Client: My target is a dodecin flavoprotein from Acidimicrobiales: MSGKTYKKTNLIGESPDSIEAAVETALKRSAQKVRGQEWCEIKDIRANVNESGGVDMWQVELQVAFVVES

My starting nanobody is: QVQLVETGGGSVQAGDSLTLSCAASERISSMLWIGWYRQVPGKEREPVAALGISTGTTNYADSVEGRFTISRDNAKNTMYLRMSSLKPEDTAVYYCAAMALLDILVYKMYWGQGTQVTVSS

What does the site look like?

Consultant: The target offers a helical face, where A21, V23, T25 and L27 lie among the charged E20, E24 and K28. It also offers a strand from E38 to I42, and loop residues R35, Q37 and E69. Numbering runs sequentially along each chain, without an antibody scheme. All structures and binding changes here are computed, and none is confirmed by experiment. The starting nanobody has no reliable modelled placement. Each trial is compared with the best version so far, the working design.

Client: What do L32V in CDR1 and V106I in CDR3 do?

Consultant: They are predicted to diminish binding and are dropped. One hydrophobic side chain shrinks and the other grows, but neither design docks reliably, so contacts cannot explain the result.

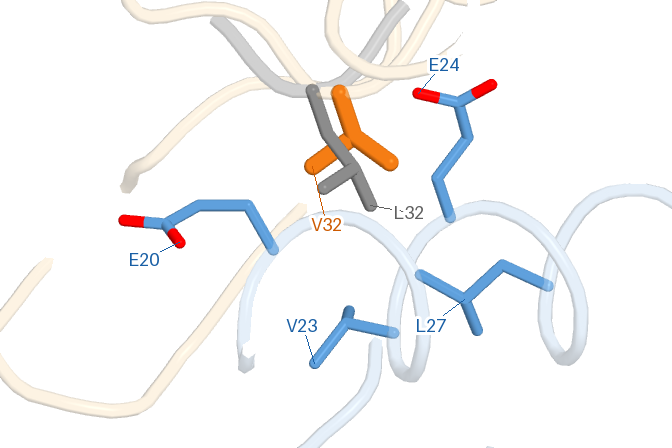
L32V near target E20, V23, E24 and L27, with the old side chain gray, the new one orange and target residues blue. Dashes in these pictures mark polar contacts in a single prediction; the discussion ignores those that don't recur across predictions.

Client: And L32A with L105A in CDR3?

Consultant: Predicted binding diminishes again, so the starting sequence stays. Two alanines offer less hydrophobic surface to bury than two leucines, though without a dependable pose that explanation is a guess.

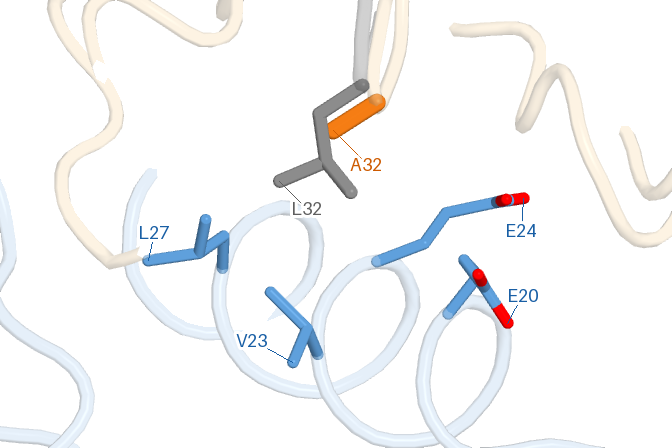
L32A beside target E20, V23, E24 and L27.

Client: What about S54D in CDR2 with L105F?

Consultant: The pair is predicted to destabilize the complex and is discarded. Placement remains uncertain. An added carboxylate might suit this acidic site poorly, but the bulkier phenylalanine could also be responsible.

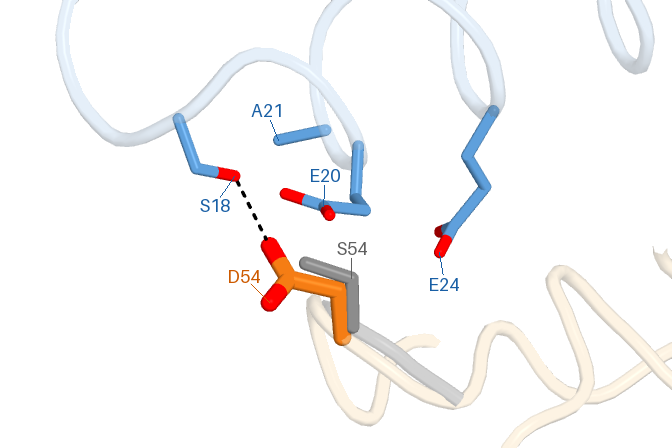
S54D near target S18, E20, A21 and E24.

Client: How about S54A, with D103S and M109L in CDR3?

Consultant: These are predicted to stabilize the complex, and all three enter the working design. A well-defined pose appears. Binder A54 rests against target E20 and A21 and makes a backbone hydrogen bond to E24. Binder L109 lies against target E38, their backbones hydrogen-bonded, while S103 has no lasting contact. The nanobody thus holds both helix and strand, though no single mutation can take the credit.

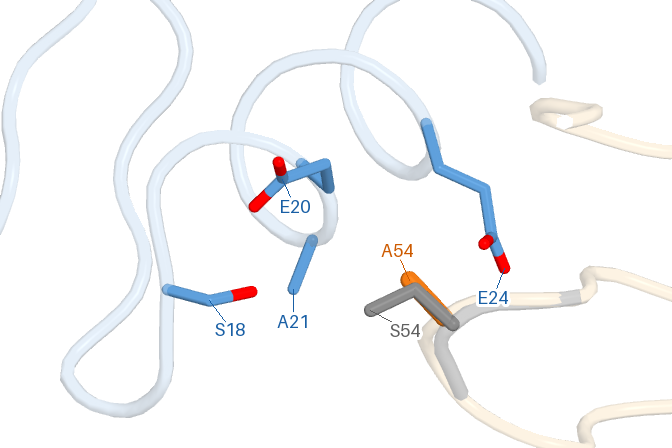
S54A with target S18, E20, A21 and E24.

Client: What happens with L32R and, in CDR2, G52R?

Consultant: They are predicted to diminish binding sharply and are rejected. In the working design, L32 nestles among target E20, V23, E24 and L27, while G52 grazes E24. With the arginines, the pose becomes uncertain. Positive charge looks attractive near glutamates, but long, charged side chains may disrupt this partly hydrophobic patch.

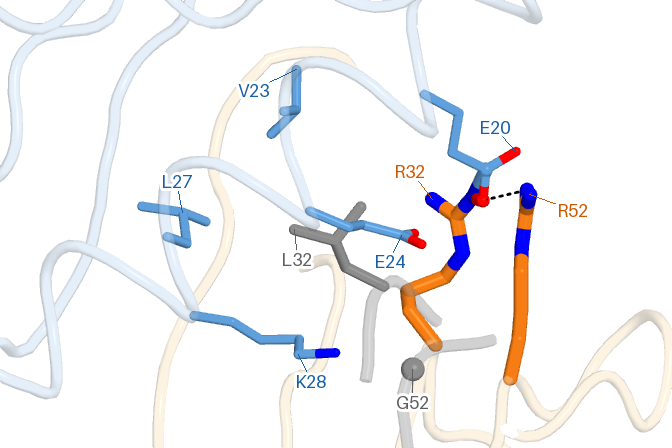
L32R and G52R near target E20, V23, E24, L27 and K28.

Client: And T57S in CDR2 with L102E in CDR3?

Consultant: The modelled interface improves, so both are kept. Binder T57 only brushes target K28, whereas serine hydrogen-bonds to it, and binder N59 loses its own bond to that lysine. Binder Y107 also gains contact with target I42. Position 102 has no persistent contact either way, so its contribution is unclear.

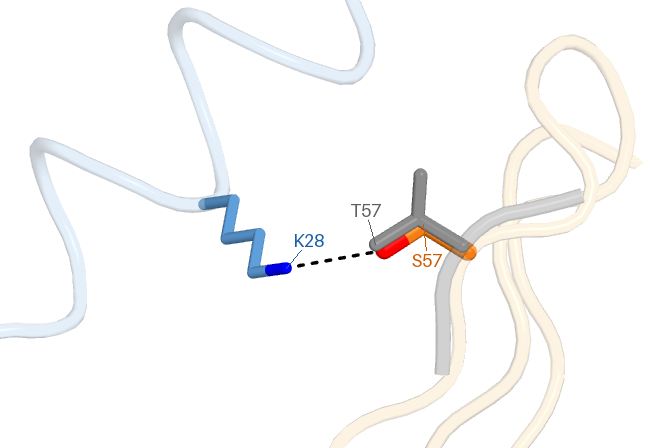
T57S beside target K28.

Client: What do A54L and S57W give?

Consultant: The modelled interface deteriorates, and neither stays. Leucine merely repeats alanine's contacts. Tryptophan spreads over target E24, K28 and A31 but gives up the hydrogen bond. Although new contacts form elsewhere, binder L32 loses target L27 and binder Y107 loses target I42, suggesting that the bulk shifts the nanobody.

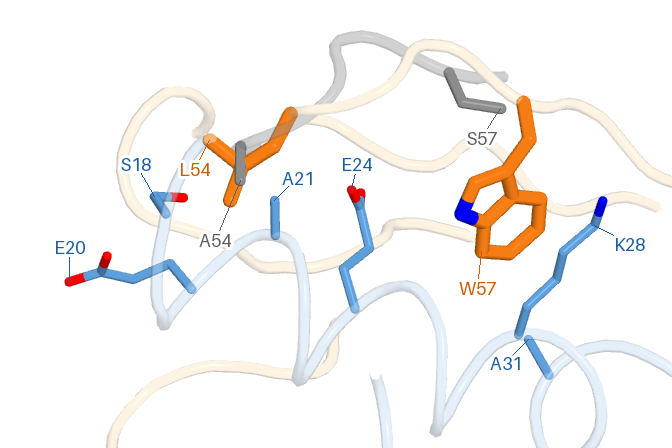
A54L and S57W with target S18, E20, A21, E24, K28 and A31.

Client: How does N59L in CDR2 fare with M99V and Y107F in CDR3?

Consultant: This set is predicted to destabilize the complex greatly and is dropped. Beforehand, binder N59 skims target K28, M99 leans on target L27, and Y107 covers target C40 and I42. Afterwards there is no reliable pose. Valine's shorter reach or the missing tyrosine hydroxyl could matter, but the trial cannot separate them.

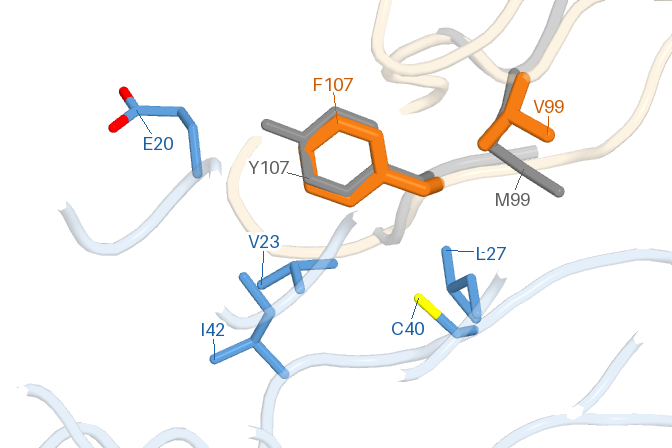
Y107F and M99V near target E20, V23, L27, C40 and I42.

Client: What about A54N with M99I?

Consultant: Predicted binding diminishes, so the working design stands. Asparagine adds a hydrogen bond to target E24, and isoleucine still touches target L27, but binder L32 loses that leucine. The new bond may not repay the cost of stripping water from its polar partners.

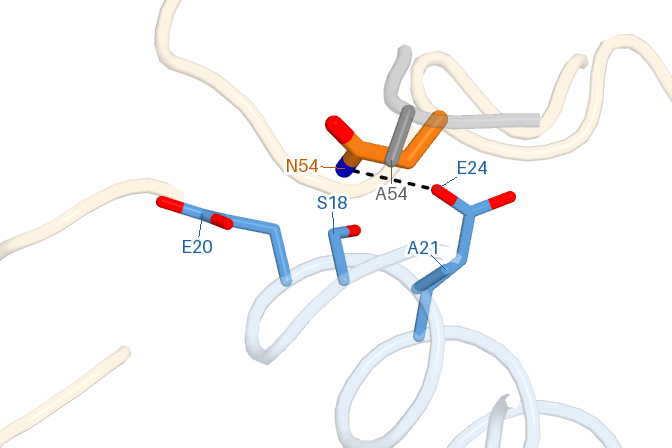
A54N beside target S18, E20, A21 and E24.

Client: And A54I, N59Q and V106T together?

Consultant: They are predicted to destabilize the complex and are left out. Isoleucine adds packing against target E24, and glutamine meets target K28 and hydrogen-bonds to Q32. On the strand, however, threonine keeps target W39 but loses E41, and binder Y107 loses target I42. Gains on the helix may come at the strand's expense.

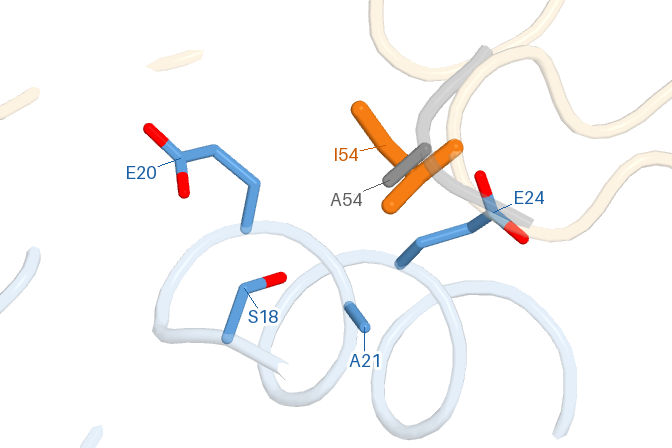
A54I with target S18, E20, A21 and E24.

Client: What comes of G52S and M99Y?

Consultant: The modelled interface deteriorates, so both are discarded. Serine hydrogen-bonds to target E24, and tyrosine reaches target W39 as well as L27. Yet binder L32 loses target E24 and L27, and the nanobody's framework E44 approaches target E69. Lost packing and charge repulsion plausibly outweigh the additions.

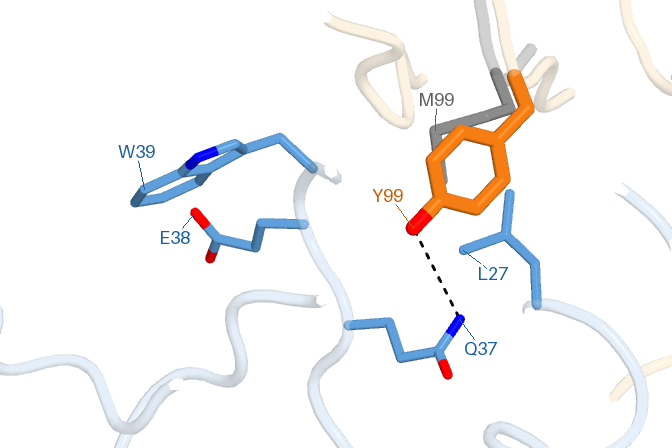
M99Y near target L27, Q37, E38 and W39.

Client: How about S29L in CDR1 and I104P in CDR3?

Consultant: The pair is predicted to boost binding and is carried forward. Neither position holds onto the target before or after, so contacts do not explain the gain. Proline might stiffen CDR3 in a useful shape, but that is conjecture.

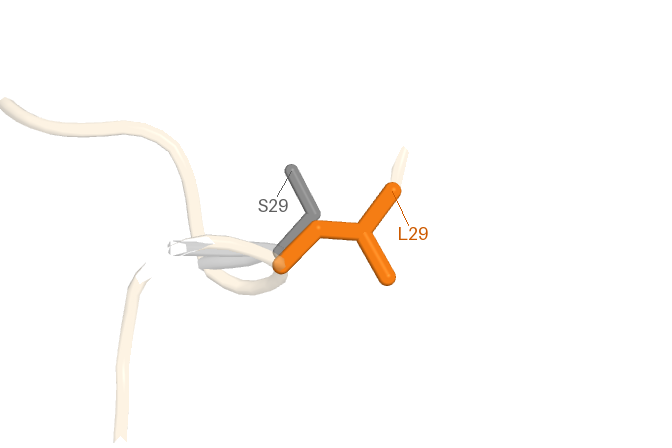
S29L, with no target residue close enough to draw.

Client: What do L32D and A54Y do?

Consultant: They are predicted to destabilize the complex severely, and neither is kept. The defined pose disappears. Aspartate puts negative charge where leucine sits between target E20 and E24, while tyrosine may crowd alanine's place against target E20 and A21.

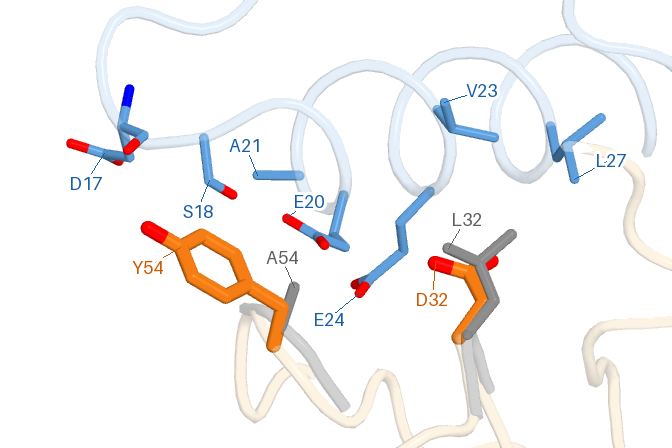
A54Y and L32D laid onto the earlier design's pose, with target D17, S18, E20, A21, V23, E24 and L27.

Client: And A54G, L105I and Y107Q?

Consultant: Predicted binding diminishes steeply, so these are dropped. In the working design, L105 and Y107 pair backbone to backbone with target I42 and C40, as neighboring strands do. The variant has no dependable placement. Glutamine removes the ring covering target V23 and C40, glycine removes a methyl, and isoleucine changes the branching, so poorer packing is a plausible cause.

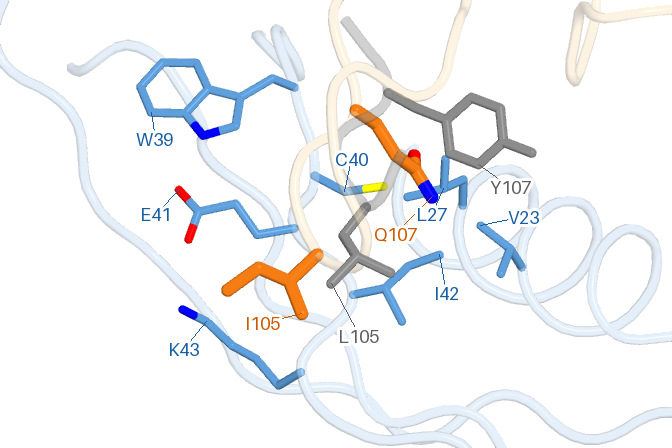
Y107Q and L105I laid onto the earlier design's pose, with target V23, L27 and W39 through K43.

Client: What about G52P with Y107P?

Consultant: A large destabilization of the complex is predicted, and both are rejected. No clear pose survives. Proline lacks the amide hydrogen used in strand pairing, so at binder position 107 it probably disrupts the bond with target C40. At 52 it may distort CDR2.

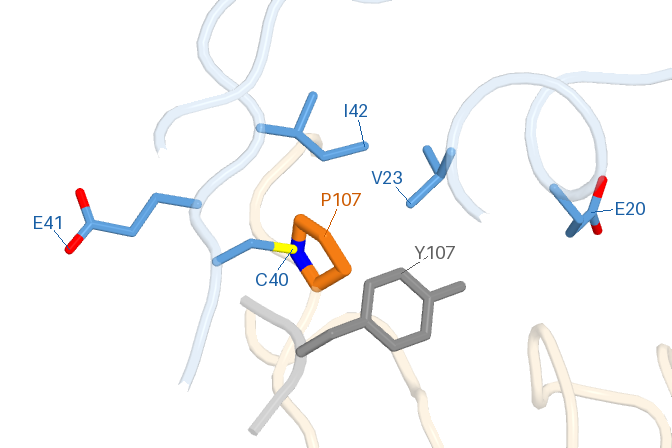
Y107P near target E20, V23, C40, E41 and I42.

Client: How do G52A and Y107E fare?

Consultant: They are predicted to diminish binding greatly, leaving the working design unchanged. Placement is again uncertain. Glutamate can still make backbone bonds, but it brings charge to the nonpolar target V23 and C40. That seems a poor match, although losing glycine at 52 may contribute.

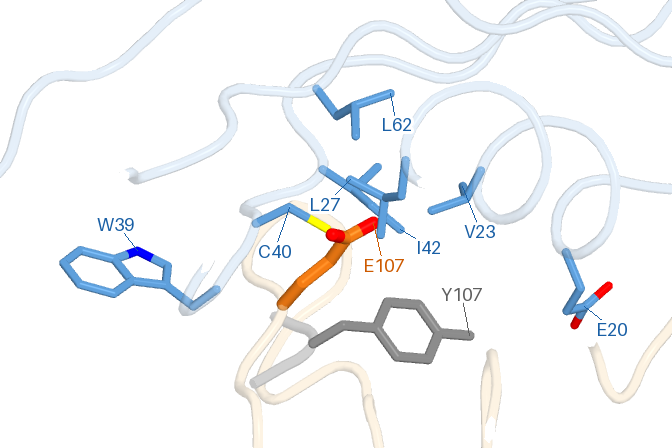
Y107E laid onto the earlier design's pose, with target E20, V23, L27, W39, C40, I42 and L62.

Client: And L105Y with K108M, both in CDR3?

Consultant: The modelled interface deteriorates badly, so neither stays. Tyrosine retains the packing and backbone bond with target I42, and methionine lies against target W39 as lysine does. The contacts do not account for this loss.

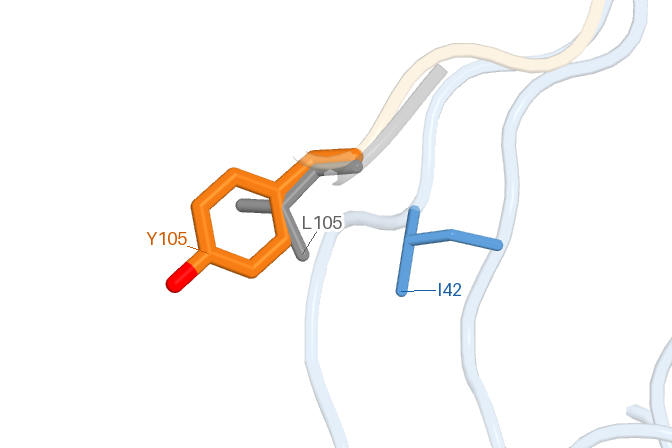
L105Y beside target I42.

Client: What happens with G52Y and S57D?

Consultant: Predicted binding is about the same, and the working design is retained. Tyrosine settles against target E24 and K28, and aspartate forms a salt bridge with that lysine. Among other shifts, binder E44 loses its salt bridge to target R35, and binder M99 moves from target L27 to Q37. Gains and losses appear to cancel.

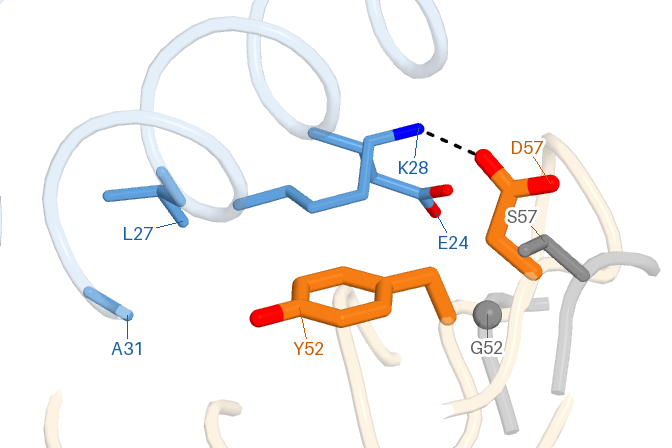
G52Y and S57D with target E24, L27, K28 and A31.

Client: What about I53F and T58I in CDR2?

Consultant: They are predicted to stabilize the complex and are adopted. Binder position 53 keeps its backbone hydrogen bond to target E24, and 58 still has no lasting contact. Nearby, binder A54 gains packing against target E24, and binder N59 regains its hydrogen bond to target K28. The benefit may therefore be indirect, through the seating of the loop.

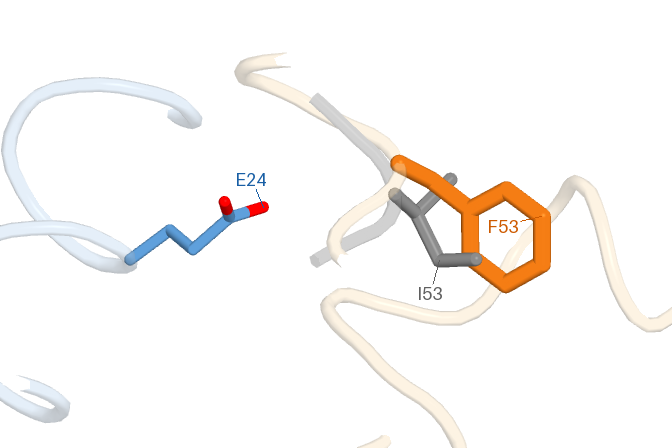
I53F beside target E24.

Client: Which design is best overall?

Consultant: This one, whose mutations together are predicted to boost binding greatly over the start: QVQLVETGGGSVQAGDSLTLSCAASERILSMLWIGWYRQVPGKEREPVAALGFATGSINYADSVEGRFTISRDNAKNTMYLRMSSLKPEDTAVYYCAAMALESPLVYKLYWGQGTQVTVSS

It carries S29L, I53F, S54A, T57S, T58I, L102E, D103S, I104P and M109L, and its interface is modelled with confidence.

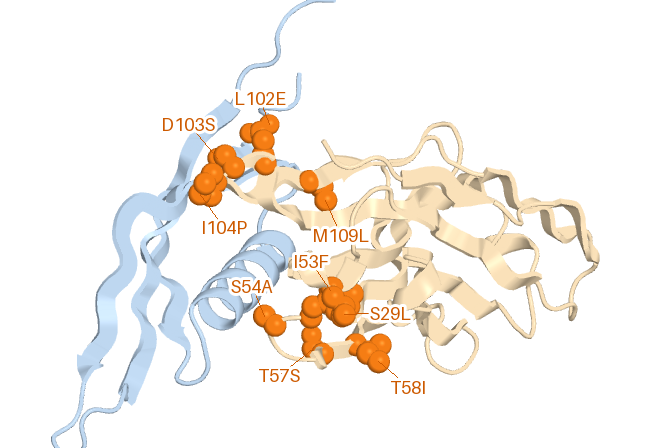
The whole final complex, with the target pale blue, the binder pale orange and side chains that differ from the start as orange spheres.

Client: So what does this target want from a binder?

Consultant: The predictions favor holding helix and strand together. On the helix, they favor binder leucine at 32 against target E20, V23 and E24, and a small alanine at 54. Binder F53, A54 and T55 hydrogen-bond to target E24, while a polar side chain at 57 or 59 engages target K28. Binder methionine at 99 covers target L27.

Along the strand, they favor binder L105, Y107 and L109 pairing their backbones with target I42, C40 and E38, supported by leucine and aromatic packing. Binder V106 and K108 lie against target W39, and framework E44 forms a salt bridge with target R35.

They disfavor charge or shorter side chains at binder position 32, added bulk at 54, and replacements at 99, 105 or 107, though each lesson comes from combined mutations. Extra contacts alone are a poor guide, since several variants gain them while disturbing existing ones, and some predicted improvements come from side chains that make no steady contact with the target.